Substitutions in an antibody Fv against a Bacteroidota cupin

The target is a cupin domain-containing protein from Bacteroidota, whose residues appear without a prefix: MNVFHQLESTPEKEIFGGWFGRMIHGENMTISYFRAKAGSILPRHSHPHEQISTVLEGELELTIGEETRICRLGDVAVIPSNVEHQARALTDVRVMDVFAPVREDYR

The starting Fv, numbered sequentially along its heavy (H:) and light (L:) chains, is: VH: EVQLQQSGPELVKPGASVKISCKTSGYIFTKYIMYWVKQSLGKSLEWIGGNLPALSGTTYKQFFKGKATLTVDKSSSTAYMELRSLTSEDSAVYYCARSGRQQLLVLAFWGQGTSVTVSS VL: DIVMTQSQKFMSTSVGDRVSVTCKSSQNIQNGLAWYQQKPGQSPKALIYSASKRFSGVPDHFTGSGSGTDFTLTISNVQSADLAEYFCQQAYDTPLTFGGGTKLEIK

Folding the sequences together gives this model.
């Protein structure tokens, strides 16, 4: 297992229309670096993975359960396992997500 | 050449369950959302929910939580909807419908529909 | 939930006429509106997305317009094949919601 990685060497892939990610997997966690254009939406859904999201660039409207906030650089959100959430890019955005357990479906 | 082929009509007794399939071809299954829609006779279209295969995610309209179970089989590019504890109010035509590529909240391609009739 | 209202349940017209089907949302949905056509005995077919953009293969006599809360599907030079029910759908937020439909009859 390689323990050092370079993001620019990591293949970017389109997960859904408009959301492009680079993924690094450990044994128990996945980190994903997503980008999306203004107006992109990641529709409301839930999954078993706990998720921590932080905005690296731009403005992201993030809904978790029934609470909605506009998140910017330095804002961090915790999305518990199986809680419905949605993301809407208000500008071009870059977002870092941490998942546990590992996102085998992203491999 | 996107195709969504649904399983055939169902005539079932009250209290039974039914599982409708939606076999897909002509696109990469995991890159789109598969939605399900109910259309009762003389009524409008009602969104049930959907599978987000690339995110291992599901979503349901609140009313259908507990009534419908939405699953996918990625290896066969097939989506399923199971309806349980059927009553006459569940008699309807049910559609699978695939999202657009960038328009994830639009129902760009529709299956032919599956008629479910619950005998009373 | 976002309520979509099509106030006209039935419309009667003649071949060659111009008709407009209206749709109103209970809140601002920007351009997040789709139109569907359902001919008798058939499944719905997507016509319009983003309020005004036609899906591939949709004839250009179908025109979508509007933004915010008020939307219109205009059918120019109506053909006998346009006999159908027309539904709007907000594509802005989940749960996705449809208008009640407008049945177009050709006299």
């Amino acid at each position: 297992m390689n323990v050092f990685h370079q993001l620019e060497s990591t293949p970017e892939k389109e997960i859904f229309g408009g959301w492009f990610g680079r993924m690094i997997h450990g044994e128990n966690m996945t980190i994903s670096y997503f980008r999306a254009k203004a107006g992109s939406i990641l529709p409301r859904h839930s999954h078993p993975h706990e998720q921590i999201s932080t905005v690296l660039e731009g403005e992201l409207e993030l809904t978790i359960g029934e609470e909605t906030r506009i998140c910017r650089l330095g804002d961090v959100a915790v999305i518990p396992s199986n809680v419905e959430h949605q993301a809407r890019a208000l500008t071009d955005v870059r977002v870092m997500d941490v998942f546990a357990p590992v996102r085998e479906d992203y491999r | 050449e996107v195709q969504l082929q649904q399983s055939g009509p169902e005539l079932v007794k009250p209290g039974a369950s039914v599982k409708i399939s939606c076999k897909t071809s002509g696109y990469i299954f995991t890159k789109y959302i598969m939605y399900w829609v109910k259309q009762s006779l003389g009524k409008s279209l009602e969104w049930i929910g959907g599978n987000l295969p690339a995110l291992s995610g599901t979503t349901y309209k609140q009313f259908f939580k507990g009534k419908a179970t939405l699953t996918v089989d990625k290896s066969s590019s097939t989506a399923y909807m199971e309806l349980r504890s059927l009553t006459s109010e569940d008699s309807a035509v049910y559609y699978c419908a695939r999202s657009g590529r960038q328009q994830l909240l639009v129902l760009a391609f529709w299956g032919q529909g599956t008629s479910v009739t619950v005998s009373s | 939930d976002i309520v979509m209202t099509q106030s006209q349940k039935f419309m009667s017209t003649s071949v060659g006429d111009r008709v407009s089907v209206t749709c109103k949302s209970s809140q601002n949905i920007q351009n997040g509106l789709a139109w569907y056509q359902q001919k008798p005995g058939q499944s719905p077919k997507a016509l319009i997305y983003s309020a005004s953009k036609r899906f591939s293969g949709v004839p250009d006599h179908f025109t979508g317009s509007g933004s915010g809360t008020d939307f219109t599907l205009t059918i120019s030079n109506v053909q006998s094949a346009d006999l159908a029910e027309y539904f709007c759908q907000q594509a802005y937020d989940t749960p996705l919601t449809f208008g009640g439909g407008t049945k177009l009859e050709i006299k």

All structures and outcomes here are computed, and none has been measured in an experiment.

The first trial is L:T94Y, in CDR-L3, where the threonine packs against R44. Predicted affinity falls. The tyrosine reaches both P43 and R44, and H:L52 gains contact with P43, but H:Q102 loses G17, H:L105 loses I41, and L:Y92 loses its backbone hydrogen bond to R88. The large ring probably shifts the binder at the expense of other loops.

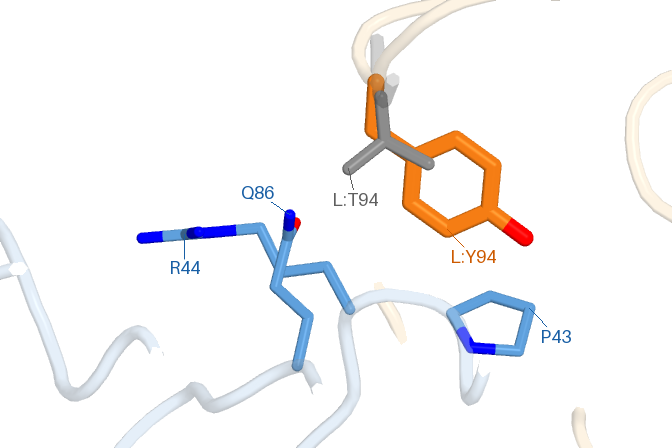
L:T94Y beside P43, R44 and Q86, with the old side chain gray, the new one orange and target residues blue. Only one of the repeated predictions is pictured each time, with dashes for its possible hydrogen bonds; some don't hold up in repeat predictions, and the text doesn't count them.

Trial 2 combines H:Y32F+H:G57P. The CDR-H1 tyrosine only grazes F16, and the CDR-H2 glycine has marginal contact with H45 and S46. The modelled interface deteriorates sharply, leaving no reliable binding pose. Proline may deny the loop a backbone shape that glycine allows, though the lost hydroxyl could also matter.

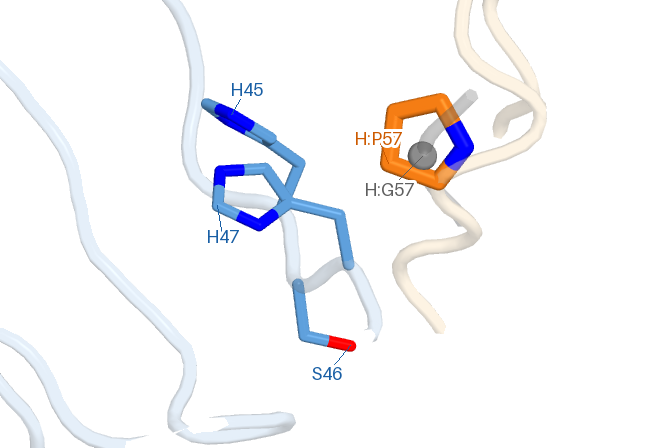
H:G57P laid onto the earlier design's pose, near H45, S46 and H47.

In trial 3, H:T59W replaces a CDR-H2 threonine that hydrogen bonds to the backbone of R44. The variant is far less likely to bind, by the model, and has no dependable placement. An indole is probably too bulky to sit so close to the target's main chain.

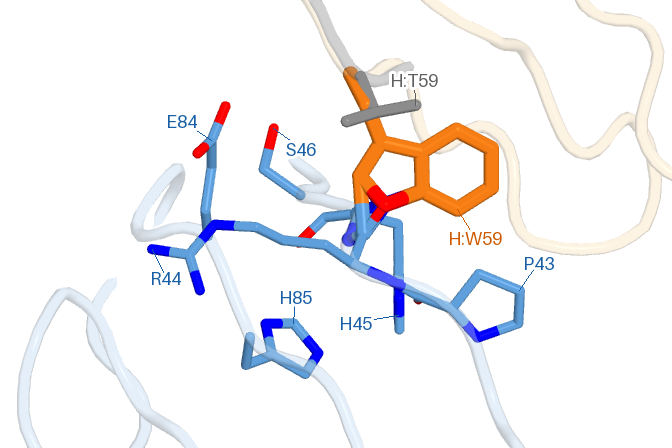
H:T59W with the P43 to S46 segment, E84 and H85.

Trial 4, L:D93E, lengthens a CDR-L3 aspartate that hydrogen bonds to Q86. The predicted effect is negative. Glutamate loses that bond and only brushes R88. Since the charge is unchanged, the extra methylene seems to carry the carboxylate out of position.

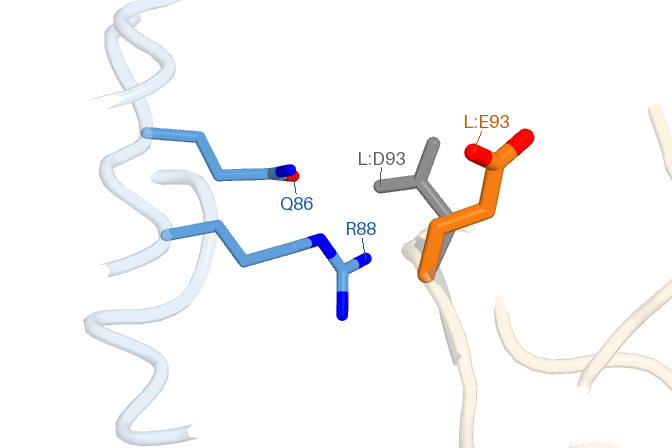
L:D93E next to Q86 and R88.

Trial 5 makes H:I33W in CDR-H1, where isoleucine packs against F16 and P43. Predicted affinity falls steeply, and the model cannot settle on a complex. Both side chains are hydrophobic, so crowding is the likely problem.

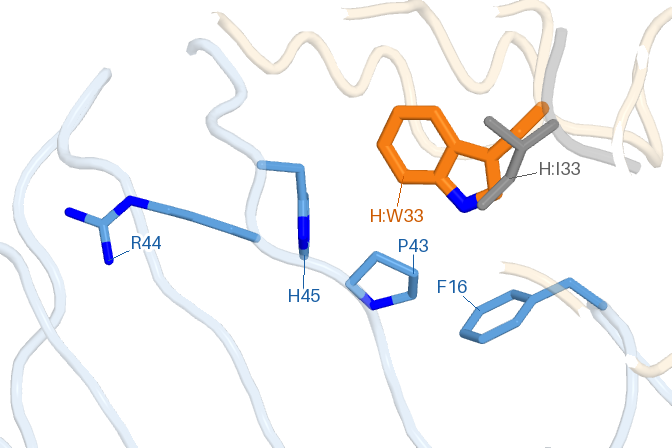
H:I33W facing F16, P43, R44 and H45.

Trial 6 is H:L55I. This CDR-H2 leucine lies against F16, L42, H45 and Y106, and its backbone hydrogen bonds to R103. The modelled interface improves, and the variant becomes the working design. Isoleucine keeps the same partners, so the contacts alone do not explain the gain. Branching nearer the backbone may fit this largely aromatic pocket better.

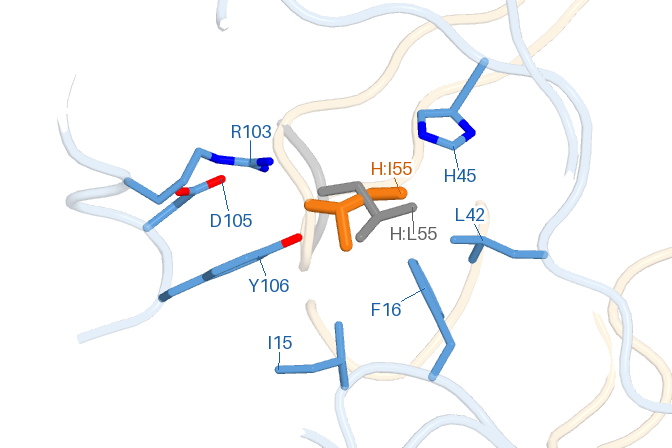
H:L55I among F16, L42, H45, R103 and Y106.

Trial 7 makes H:P53I in the same loop, at a proline that scarcely meets F16. Predicted affinity rises, and the substitution joins H:L55I in the working design. The isoleucine is just as peripheral, but neighboring H:L52 now packs against P43, while H:S56 gives up a backbone hydrogen bond to D105. The benefit is probably indirect, with the loop settling differently once the proline ring is gone.

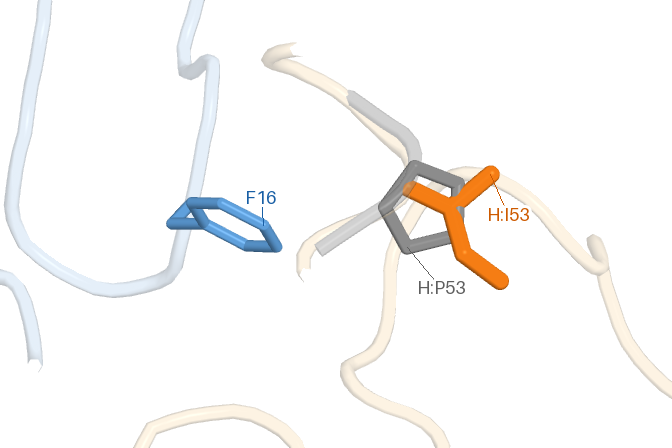
H:P53I near F16.

Trial 8 pairs H:I55V+H:G57E, changing the isoleucine in the F16, L42, H45 and Y106 pocket and the glycine at the edge of H45 and S46. The predicted effect is strongly negative, and no credible pose emerges. Valine may underfill the pocket, or the loop may not accept a side chain at H:57. Both variants that replace this glycine fare very badly, but neither isolates it.

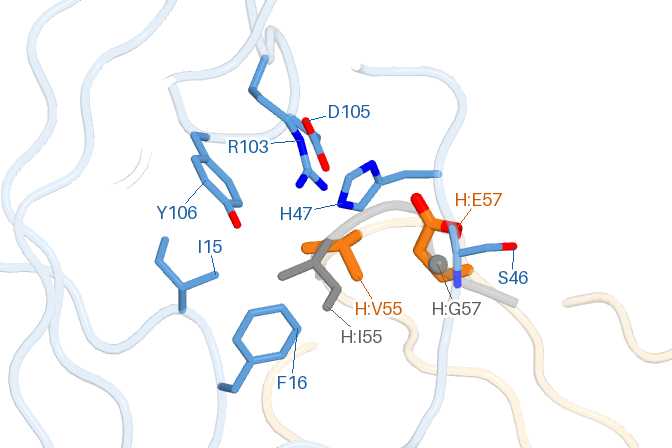
H:I55V+H:G57E with F16, S46, H47, R103 and Y106.

Trial 9 is H:L52A+H:L105E. The first leucine covers F16, P43 and H45, and the second, in CDR-H3, rests on I41 and P43. By the model, this design is much less likely to bind, and its position on the target is uncertain. Alanine removes nonpolar surface and glutamate brings charge to a hydrophobic patch, so either could be responsible.

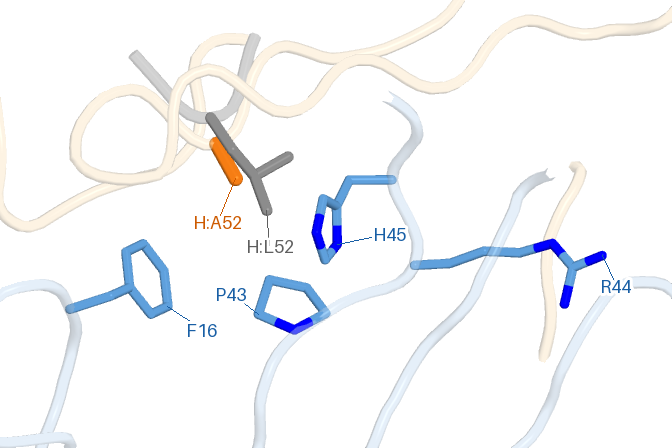
H:L52A opposite F16, P43, R44 and H45.

Trial 10, H:I55M, again changes the isoleucine that contacts F16, L42, H45 and Y106. Predicted affinity falls. Methionine keeps those partners and the backbone bond to R103, and H:R101 even gains a backbone hydrogen bond with G17. The contacts do not account for the loss, though a flexible, unbranched chain may fill the pocket less snugly.

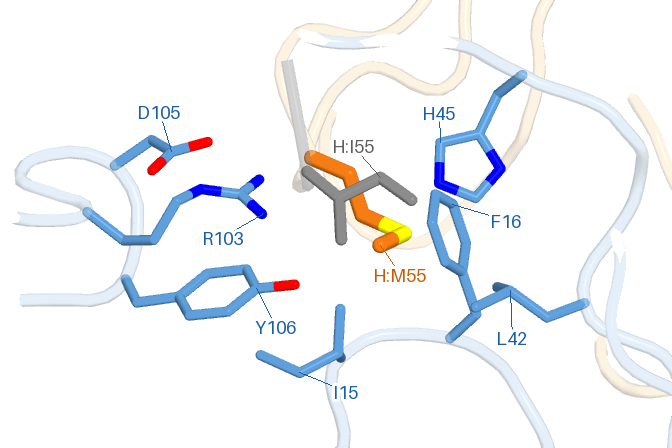
H:I55M surrounded by F16, L42, H45, R103 and Y106.

Trial 11 combines H:I33V+L:D93Q. The isoleucine touches F16 and P43, while in the working design the aspartate forms a salt bridge with R88 as well as its bond to Q86. The modelled interface deteriorates. Valine holds F16 but no longer reaches P43, and glutamine retains only a faint contact with R88. Both sites lose interactions, and their shares of the effect cannot be separated.

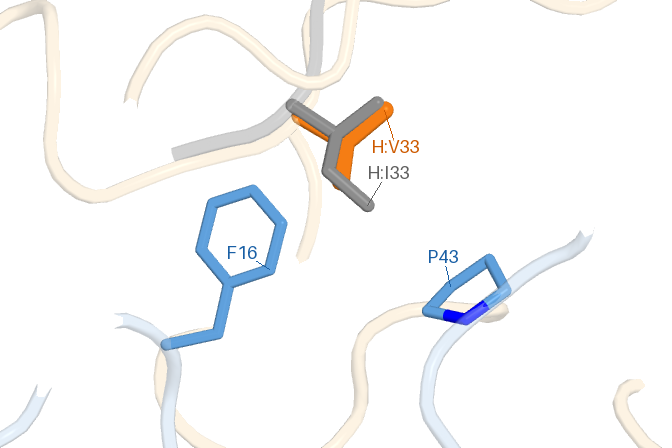
H:I33V beside F16 and P43.

Trial 12 makes H:Q102H in CDR-H3, where glutamine packs against G17. Predicted affinity is essentially unchanged, and the working design keeps the glutamine. Histidine lies against G17 too, suggesting that either polar side chain can cover this stretch of backbone.

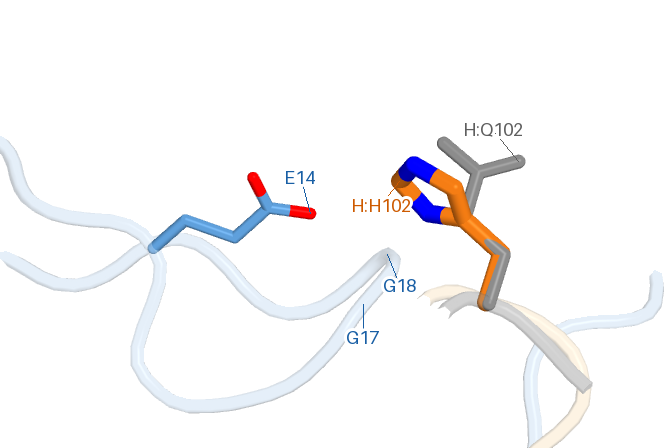
H:Q102H near E14, G17 and G18.

Trial 13 repeats L:D93E on the current working design, where the aspartate engages both Q86 and R88. The predicted effect is again negative. Glutamate makes no lasting contact with the target, which supports the view that negative charge is of little use here at the wrong reach.

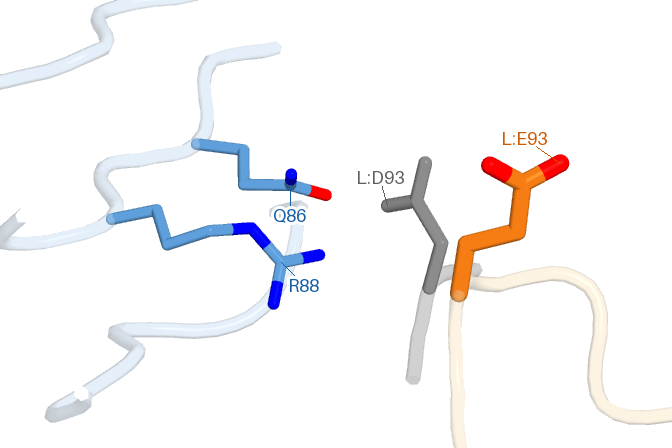
L:D93E shown with Q86 and R88.

Trial 14 is L:D93N+L:T94A. The aspartate is paired with Q86 and R88, and the threonine by now only skims R44 and Q86. Predicted affinity rises, and both substitutions enter the working design. Asparagine hydrogen bonds to Q86 and R88, and alanine packs against R44. Keeping aspartate's length appears to preserve the polar contacts without a salt bridge, and the smaller neighbor may let the loop approach more closely. Neither substitution is tested alone, so the gain belongs to the pair.

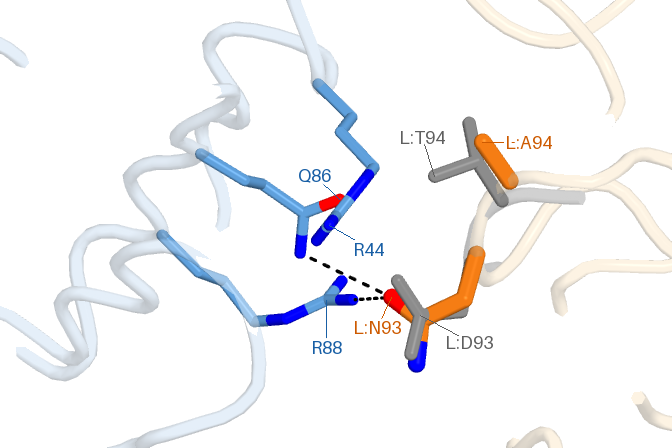
L:D93N+L:T94A with R44, Q86 and R88.

Trial 15 makes H:L52E+L:Y92S. The leucine sits on F16, P43 and H45, while the CDR-L3 tyrosine packs against R88 and bonds to it through its backbone. The modelled interface deteriorates severely, with no trustworthy pose. A carboxylate probably suits the nonpolar patch poorly, and serine cannot cover the arginine as a ring does. Either change could drive the result.

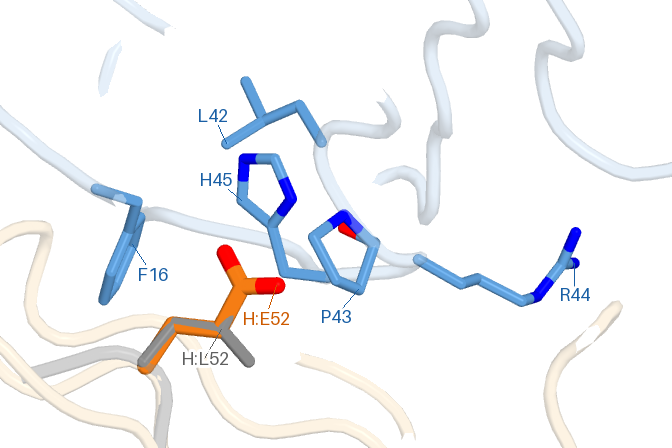
H:L52E laid onto the earlier design's pose, near F16, L42, P43, R44 and H45.

Trial 16 is H:T58I, at a CDR-H2 threonine whose backbone hydrogen bonds with that of S46. The variant is less likely to bind, by the model. That bond persists, the isoleucine backbone also bonds to the S46 side chain, and H:T59 gains a bond to E84. These contacts leave the decline unexplained, although isoleucine may be a poor match for such polar surroundings.

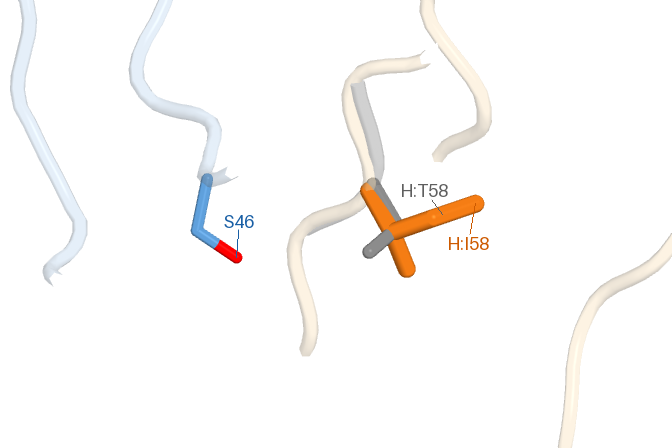
H:T58I next to S46.

The best design overall is the one from trial 14, carrying H:P53I+H:L55I+L:D93N+L:T94A. Its interface is modelled with confidence, and its predicted affinity is far above that of the starting Fv.

Its sequence is: VH: EVQLQQSGPELVKPGASVKISCKTSGYIFTKYIMYWVKQSLGKSLEWIGGNLIAISGTTYKQFFKGKATLTVDKSSSTAYMELRSLTSEDSAVYYCARSGRQQLLVLAFWGQGTSVTVSS VL: DIVMTQSQKFMSTSVGDRVSVTCKSSQNIQNGLAWYQQKPGQSPKALIYSASKRFSGVPDHFTGSGSGTDFTLTISNVQSADLAEYFCQQAYNAPLTFGGGTKLEIK

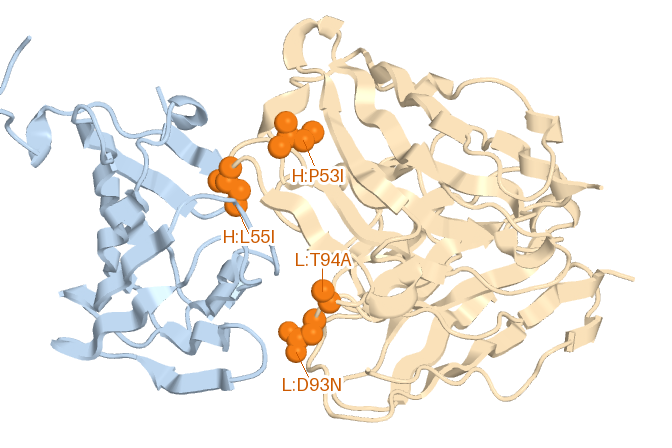
The final complex, with the target pale blue, the binder pale orange and side chains that differ from the start as orange spheres.

The predictions favor a binder that covers F16 and P43 with medium-sized aliphatic side chains. H:I33, H:L52 and H:L104 touch both, H:A54 adds I15, and H:L105 extends the patch to I41. In the pocket formed by F16, L42, H45 and Y106, isoleucine at H:55 is preferred to leucine or methionine. Isoleucine also beats proline at H:53, probably through loop shape.

Around this core, the model holds the binder with polar contacts: H:R101 to E14, H:S56 to D105, H:Q102 to G18, and backbone bonds from H:I55 to R103 and H:T58 to S46. Histidine serves about as well as glutamine at H:102. On the light chain, the favored arrangement has L:Y92 against R88, a short polar side chain at L:93 reaching Q86 and R88, and a small one at L:94 against R44, with asparagine and alanine the best pair tried.

The predictions argue against large aromatics at H:33, H:59 and L:94, a longer side chain at L:93, and isoleucine at H:58. On the weaker evidence of paired substitutions, they also favor keeping H:G57 and avoiding smaller or charged residues in the hydrophobic core.